A binder at this site on the phosphopantetheine-binding protein from a Caulobacter species had to cover a largely hydrophobic helical surface while accommodating the charged side chains and exposed loop backbone beside it. The starting binder was a nanobody of 118 residues. All structures and binding outcomes described here came from prediction, not measurement.

Target sequence, possibly one domain of the protein: MSAQAMVKQDGGQDSVRRVLALVDAMLARKQRPAAAPDGDLREAGLSSLDTVNLMLAVEGEFDLFLPQDEMTPENFRSAEAIARLVERVA

Starting nanobody: QVQLQESGGGLVQAGGSLRLSCAASGYTSSIRLMGWYRQAPGKEREFVAAILSNGFINYADSVKGRFTISRDNAKNTVYLQMNSLKPEDTAVYYCAAISRGDYENPYWGQGTQVTVSS

A model of the two together, with the target as the first chain:
């Protein structure tokens, strides 16, 4: 299995896993439980400031630039929603 | 390798206005966020306002409707227009910048004092 094939195999599942890692690090600093992949992040305890920091963390993790019109509450509702956004923009 | 220089602080009466400026220099091309935090004596530093390079803006609830953040991209400068100032707004205001991919390591300015008298 080539390194390129391993990267390709990790596509959508890798994106959700990587987003959850970012989310859970933030939740841990707030002493909150890890989030479910489809769990509402505001209900999990992320503030509007946390959401801005998460947007930046996502851009850094995935080496991308999120368009302003994609920075919406719906796109940042859950780790899965963010992962779908990443795949769409990437 | 990013330097931030705040200006515009001072003493103002309640109900008054001030405009803060923060000029960024050095390696500015990777900056994704510029913003303002403040710290009152005996309190933790708290978020005030931020603007991202794509134009997205976020404010703390306590300042919404009174403060406006804006950016002059040609000058690598952000501004904080502070209206309807209250004694509670008294603090040292710090400019912050965050580079792409490193949100946990912000650059900070030296701070500028804002004092609002009643």
């Amino acid at each position: 299995m080539s390194a390129q094939a391993m990267v390709k195999q990790d596509g959508g599942q890798d994106s959700v896993r990587r987003v959850l890692a970012l989310v859970d690090a933030m939740l841990a600093r707030k002493q909150r439980p890890a989030a479910a992949p489809d769990g509402d992040l505001r209900e999990a305890g992320l503030s509007s400031l946390d959401t801005v920091n998460l947007m930046l963390a996502v851009e850094g993790e995935f080496d991308l630039f999120l368009p302003q019109d994609e920075m919406t509450p719906e796109n940042f509702r859950s780790a899965e929603a963010i992962a779908r956004l990443v795949e769409r923009v990437a | 390798q990013v330097q931030l220089q705040e200006s515009g602080g001072g003493l103002v009466q309640a109900g008054g206005s001030l405009r803060l400026s923060c000029a960024a220099s050095g390696y500015t091309s990777s900056i994704r966020l510029m913003g303002w935090y403040r710290q009152a004596p005996g309190k933790e530093r708290e978020f005030v306002a931020a603007i991202l390079s794509n134009g997205f803006i976020n404010y703390a609830d306590s300042v919404k409707g009174r403060f406006t953040i804006s950016r002059d991209n040609a000058k690598n400068t952000v501004y904080l227009q502070m209206n309807s100032l209250k004694p509670e707004d008294t603090a040292v205001y710090y400019c912050a910048a965050i580079s792409r991919g490193d949100y946990e390591n912000p650059y900070w300015g030296q701070g500028t004092q804002v004092t609002v008298s009643s």

Residues are numbered sequentially along each chain, without an antibody numbering scheme. The target's L49, V52, M55, L56 and M71 supplied the hydrophobic surface, with R29, E59 and D63 nearby and a loop running through L64, F65 and L66. Each variant was built on the best design so far, called the reference, and compared with it.

F56V+G101S changed the binder's F56 in CDR2, which lay against the target's M55 and M71, and G101 in CDR3, which grazed target G60. When the pair was introduced, the predicted complex was much weaker. No reliable binding orientation emerged. Loss of the aromatic ring or crowding at the glycine could have been responsible, but the two were not separated.

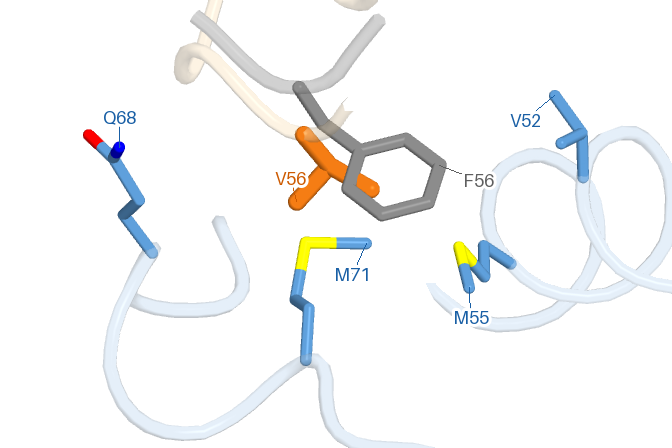
F56V beside target V52, M55, Q68 and M71, with the old side chain gray, the new one orange and target residues blue. Dashes in these pictures mark polar contacts in a single prediction; some don't hold up in repeat predictions, and the text doesn't count them.

I98N replaced a CDR3 isoleucine resting on the target's L56. Following this substitution, the target was predicted to be bound far better, and the variant became the reference. N98 still contacted L56. Elsewhere, binder R32 gained a hydrogen bond to the target's L66 backbone, and binder L33 and Y37 reached target V52 and L49, respectively, while binder L52 left L56. Removing the branched side chain may have let the surrounding residues seat more favorably.

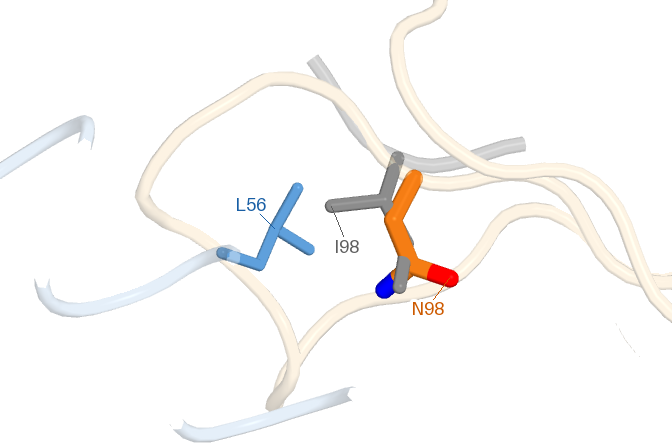
I98N beside target L56.

L52V shortened a CDR2 leucine that contacted the target's M71. Set against the reference, the variant was expected to bind about the same and was not kept. The valine only brushed target V52 and M71, but binder N54 now reached M71, perhaps compensating. Binder N58 traded its hydrogen bond to the target's S48 backbone for simple packing.

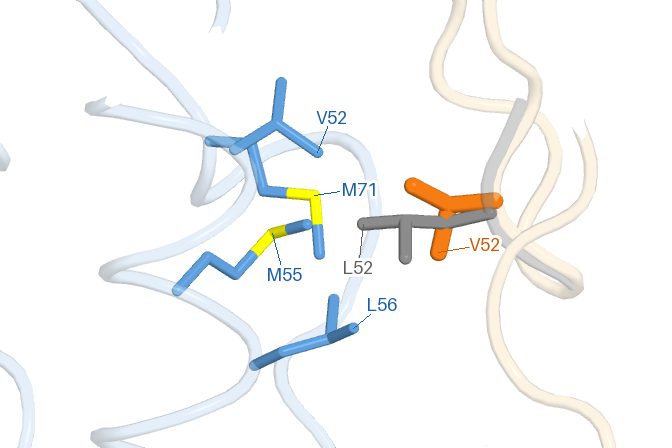
L52V with target V52, M55, L56 and M71.

A50N enlarged a CDR2 alanine that lightly touched the target's V52. Its predicted binding was judged worse than that of the reference. The asparagine made only glancing contact with target L49 and V52, and binder N58 lost its hydrogen bond to target S48. An amide was probably a poor match for these hydrocarbon neighbors.

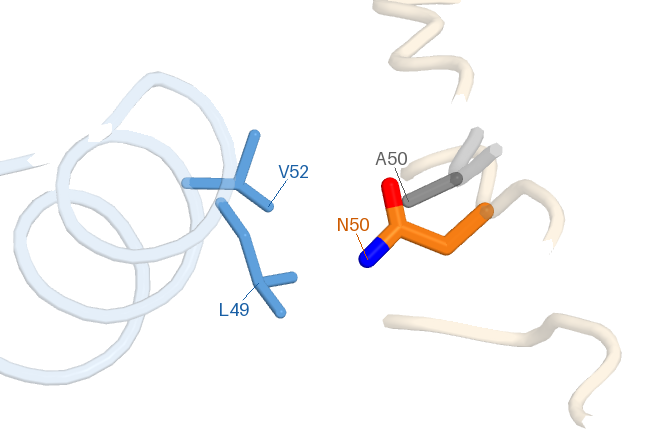
A50N beside target L49 and V52.

N58V removed the CDR2 amide that hydrogen-bonded to the target's S48 backbone and lay against target V52. No real effect on affinity was expected, and the reference stayed. The valine packed against both residues, while binder F56 gained contact with target V52 and binder N54 with M71. Added packing apparently offset the lost hydrogen bond.

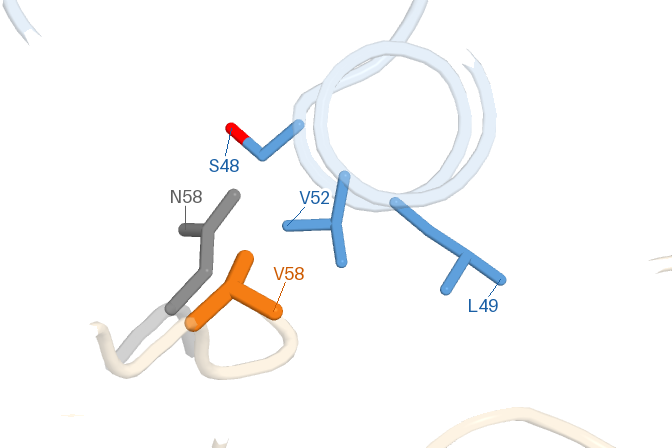
N58V with target S48, L49 and V52.

R32K altered a CDR1 arginine that lay across the target's L56 and F65, formed a salt bridge with E59 and hydrogen-bonded to the L66 backbone. The variant showed greatly reduced binding in the prediction. Lysine retained only a faint contact with L56. Positive charge alone was evidently insufficient, probably because the longer arginine, with its flat guanidinium group, could serve several partners at once.

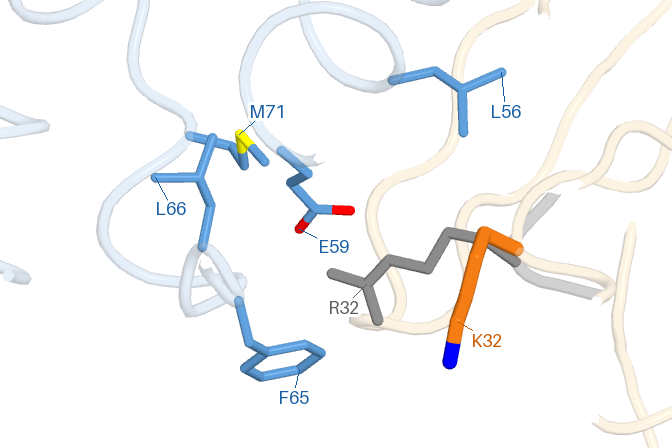
R32K with target L56, E59, F65, L66 and M71.

Y59M+N98G changed the binder's Y59 in CDR2, which skimmed target S48, and N98, which contacted target L56. With these substitutions, the modelled complex was weaker. Neither new residue maintained contact with the target. Glycine may have left a gap over L56 or loosened CDR3, although loss of the tyrosine could also have contributed.

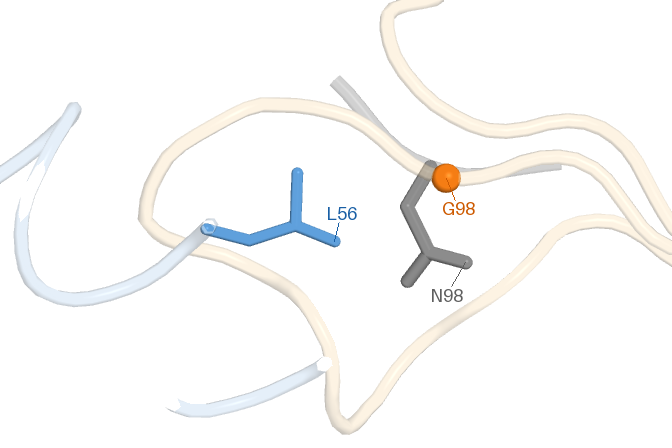
N98G beside target L56.

S99V put a branched side chain in place of a CDR3 serine at the fringe of the target's L56. Afterward, the target was predicted to be bound far worse. The valine made no consistent target contact, binder G101 lost its backbone hydrogen bond to L56, and binder R100 stopped packing against target E59. The effect was probably indirect, through the shape of CDR3.

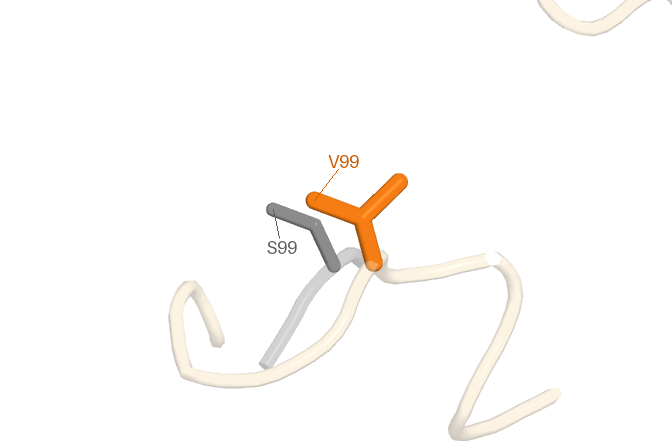
Close-up of S99V, with no target residue near enough to be drawn.

L33F+L52I changed the binder's L33 in CDR1, which covered target V52 and L56, and L52, which met target M71. Compared with the reference, the variant was expected to bind much more weakly. F33 kept the same partners, I52 shifted to target V52, and binder N98 lost contact with L56. The larger ring may have crowded the center of the interface, but its effect could not be separated from the isoleucine's.

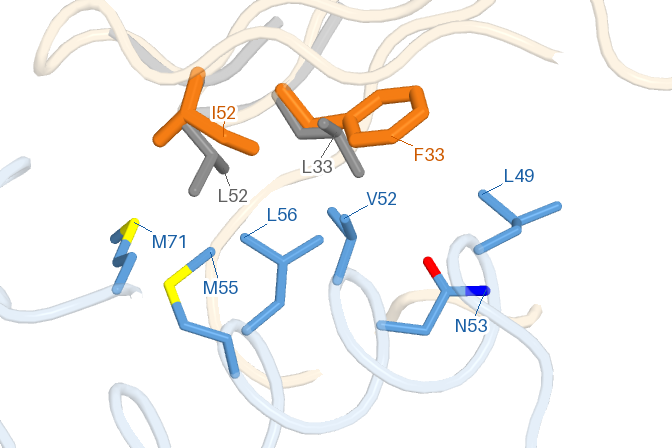
L33F+L52I with target L49, V52, M55, L56 and M71.

N58D placed a negative charge where the binder's asparagine bonded to the target's S48 backbone and contacted target V52. Its computed binding was judged far worse. Aspartate still hydrogen-bonded to S48 and touched V52, so the contacts alone did not explain the loss. Since neutral valine was tolerated, the cost of partly burying a carboxylate was a plausible cause.

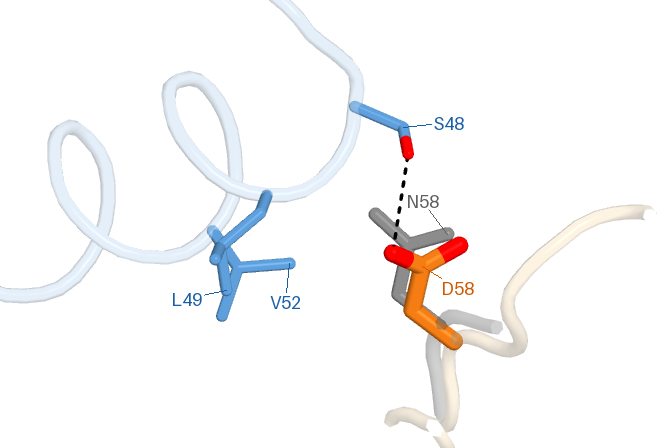
N58D with target S48, L49 and V52.

R100H replaced a CDR3 arginine that stretched over the target's E59, G60, D63 and F65, with a salt bridge to D63 and a hydrogen bond to the L64 backbone. The predicted effect on affinity was beneficial, and the variant became the reference. Histidine gave up the salt bridge but kept the L64 bond and the packing against E59 and F65. Binder Y103 gained contact with target L56, though it lost a hydrogen bond to target R29, and binder G101 lost its bond to L56. A compact ring may have secured the useful contacts with less flexibility to restrain.

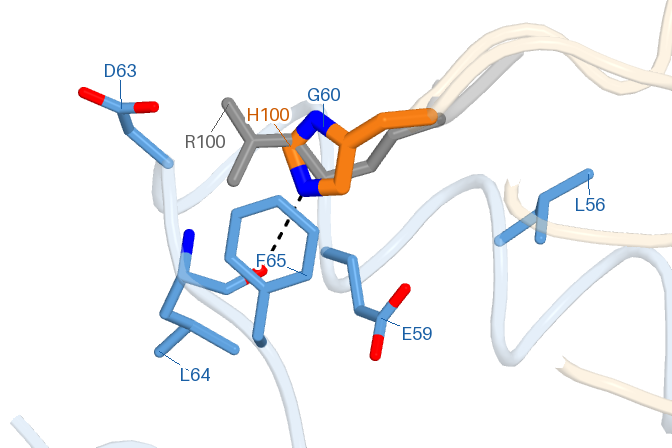
R100H with target E59, G60, D63, L64 and F65.

N98M+H100S replaced the binder's N98, on target L56, and H100, which engaged target E59, F65 and the L64 backbone. The variant showed sharply reduced predicted binding. It could not be placed on the target with confidence. Methionine may have been too bulky, or serine too short to reach the target loop.

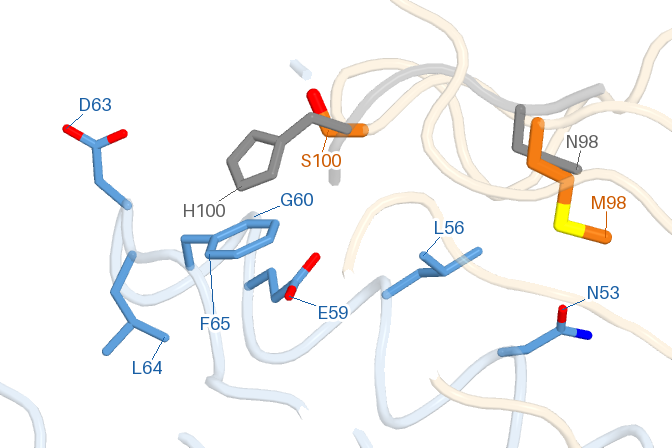
N98M+H100S with target L56, E59, L64 and F65.

F56W enlarged the binder's ring lying against target M55 and M71. When it was introduced, the modelled complex was weaker. Tryptophan contacted target V52 and M71 and added a hydrogen bond to the M71 backbone, but no longer covered M55. The new bond apparently did not make up for a poorer fit of the larger ring.

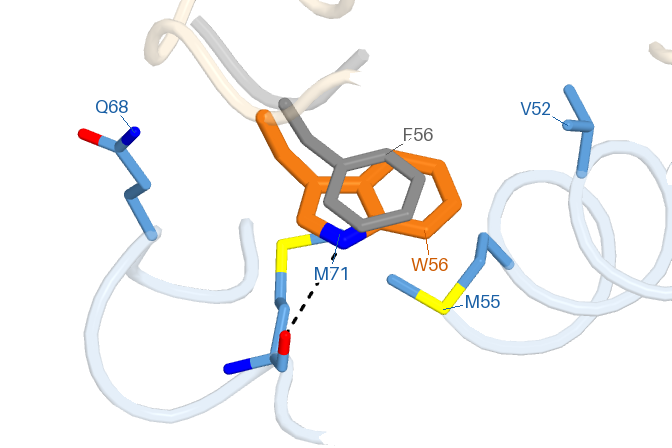
F56W with target V52, M55, Q68 and M71.

N54V+H100D changed the binder's N54 in CDR2, which bonded to the target's L66 backbone and lay against Q68, together with H100, which bonded to the target's L64 backbone. Following these substitutions, the target was predicted to be bound far worse. No dependable arrangement of the complex was found. Neither new side chain would normally donate a hydrogen bond, and aspartate would approach the target's acidic E59 and D63, so either could have been responsible.

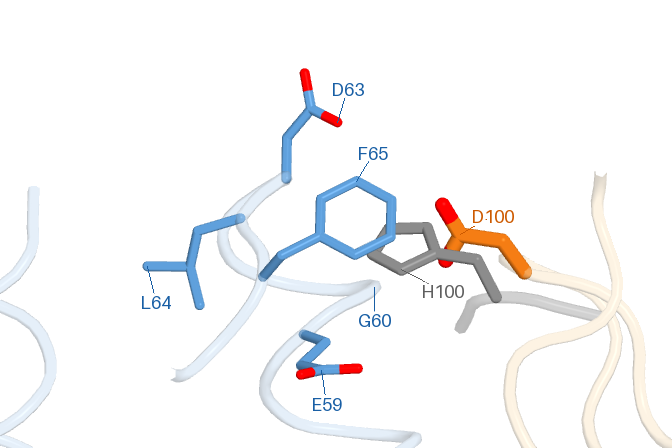
H100D, laid onto the earlier design's pose, with target E59, D63, L64 and F65.

N54T changed only the binder asparagine that engaged the target's L66 backbone and Q68. Against the reference, the variant was expected to bind much more weakly. Threonine stayed on Q68 and bonded to it through its own backbone, but the L66 bond disappeared, as did the bond from binder G55 to Q68. The shorter, branched side chain probably could not reach L66 and disturbed the CDR2 turn.

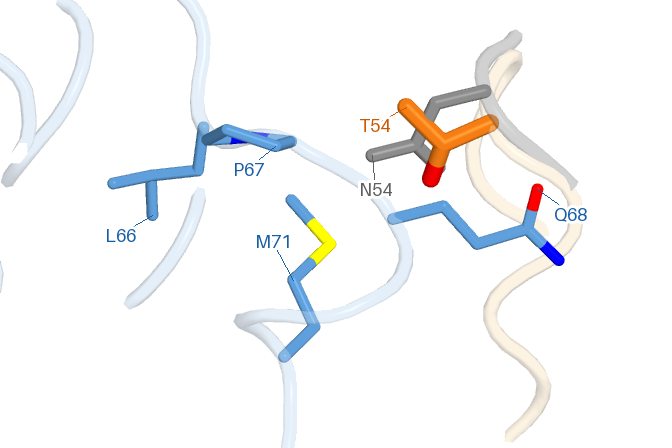
N54T with target L66, P67, Q68 and M71.

N58D was then tried in the reference carrying H100, again replacing the amide that met target S48 and V52. Its predicted binding was judged worse, by a smaller margin than before. Aspartate again contacted both residues, consistent with a penalty for the charge itself.

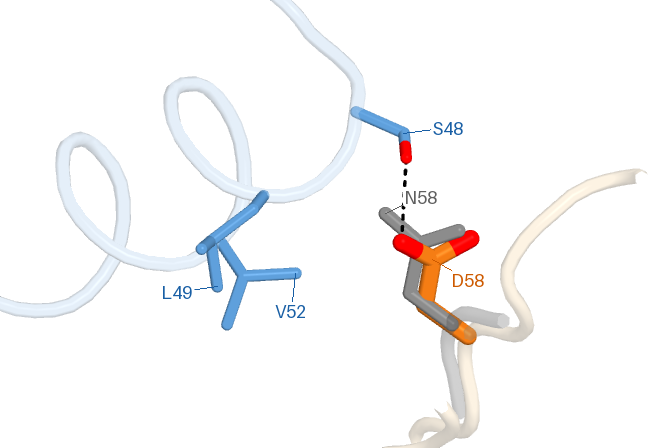
N58D in the H100 background, with target S48, L49 and V52.

L52V+N58V combined substitutions at the binder's L52, which touched target M71, and N58, which engaged target S48 and V52. The expected effect on affinity was beneficial, and the variant became the reference. Binder V52 now packed against target M55, V58 lay against target S48 and V52, and binder F56 shifted from M55 to target V52. Each substitution alone had made little predicted difference before R100H, so the gain may have come from joint repacking of CDR2, from the changed background, or both.

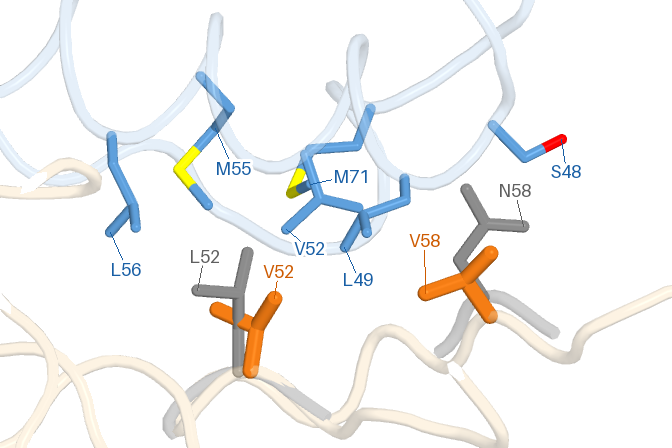
L52V+N58V with target S48, L49, V52, M55 and M71.

R32D+N54Q changed both binder residues that bonded to the target's L66 backbone, of which R32 also paired with target E59 and covered L56 and F65. The variant showed greatly reduced binding in the model. D32 lost those interactions and sat close to the like-charged E59, whereas Q54 kept the L66 bond and added one to E59. Given the R32K result, losing arginine was the likelier cause, though glutamine was not tested alone.

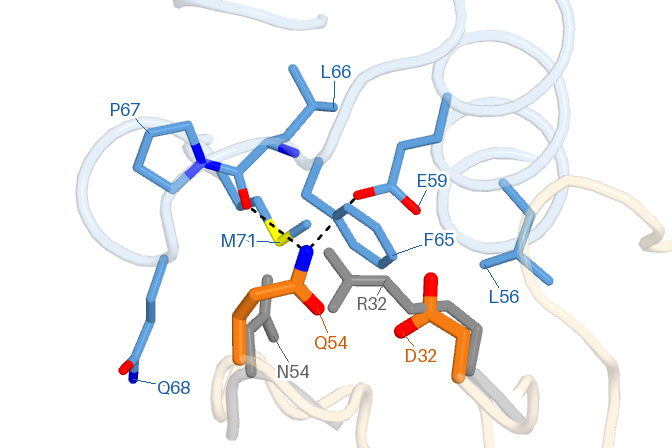
R32D+N54Q with target L56, E59, F65, L66 and Q68.

V52D+N54Y replaced the binder's V52, on target M55, and N54, on the target's L66 backbone and Q68. With this pair, the predicted complex was much weaker. Aspartate hardly reached M55. Tyrosine bonded to L66 and Q68, but binder R32 lost its hold on target F65 and L66, and binder Y37 left target L49. A charge beside methionine and a bulky ring displacing R32 were both plausible causes.

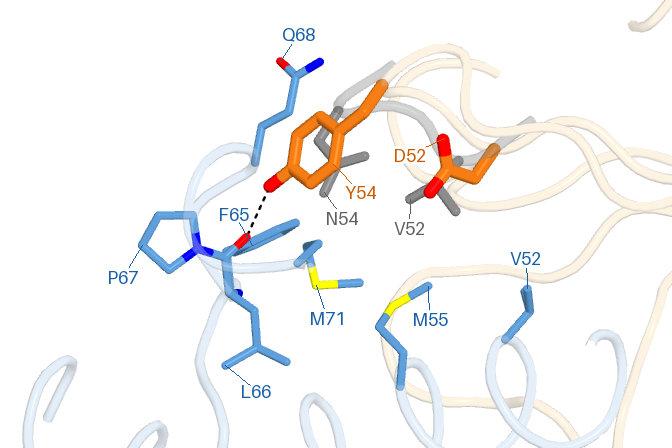
V52D+N54Y with target M55, F65, L66, Q68 and M71.

The best design overall carried L52V+N58V+I98N+R100H. It was predicted to bind far better than the starting nanobody, with a confidently modelled interface.

Final nanobody: QVQLQESGGGLVQAGGSLRLSCAASGYTSSIRLMGWYRQAPGKEREFVAAIVSNGFIVYADSVKGRFTISRDNAKNTVYLQMNSLKPEDTAVYYCAANSHGDYENPYWGQGTQVTVSS

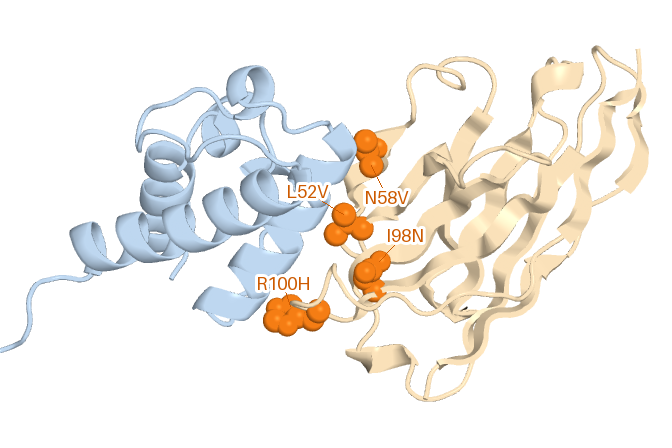
The final complex, with the target pale blue, the binder pale orange and side chains that differ from the start shown as orange spheres.

For this target, the predictions favored precise hydrogen bonding to the exposed loop backbone. On the binder, that meant arginine at 32, engaging target E59, F65 and L66, asparagine at 54 for L66, and histidine at 100 for L64 and F65. A salt bridge to target D63 was dispensable.

Over the hydrophobic surface, they favored moderate size: binder L33 on target V52 and L56, F56 on target V52 and M71, valines together at 52 and 58, and asparagine rather than isoleucine at 98. Binder Y37 and F47 covered target L49, and binder Y103 and E104 engaged target R29, although these positions were never varied. The predictions argued against lysine at 32, threonine at 54, tryptophan at 56, aspartate at 58, and replacing the small A50 with asparagine or S99 with valine. Acidic residues facing target E59 or M55 also looked unfavorable, but were tested only alongside other substitutions.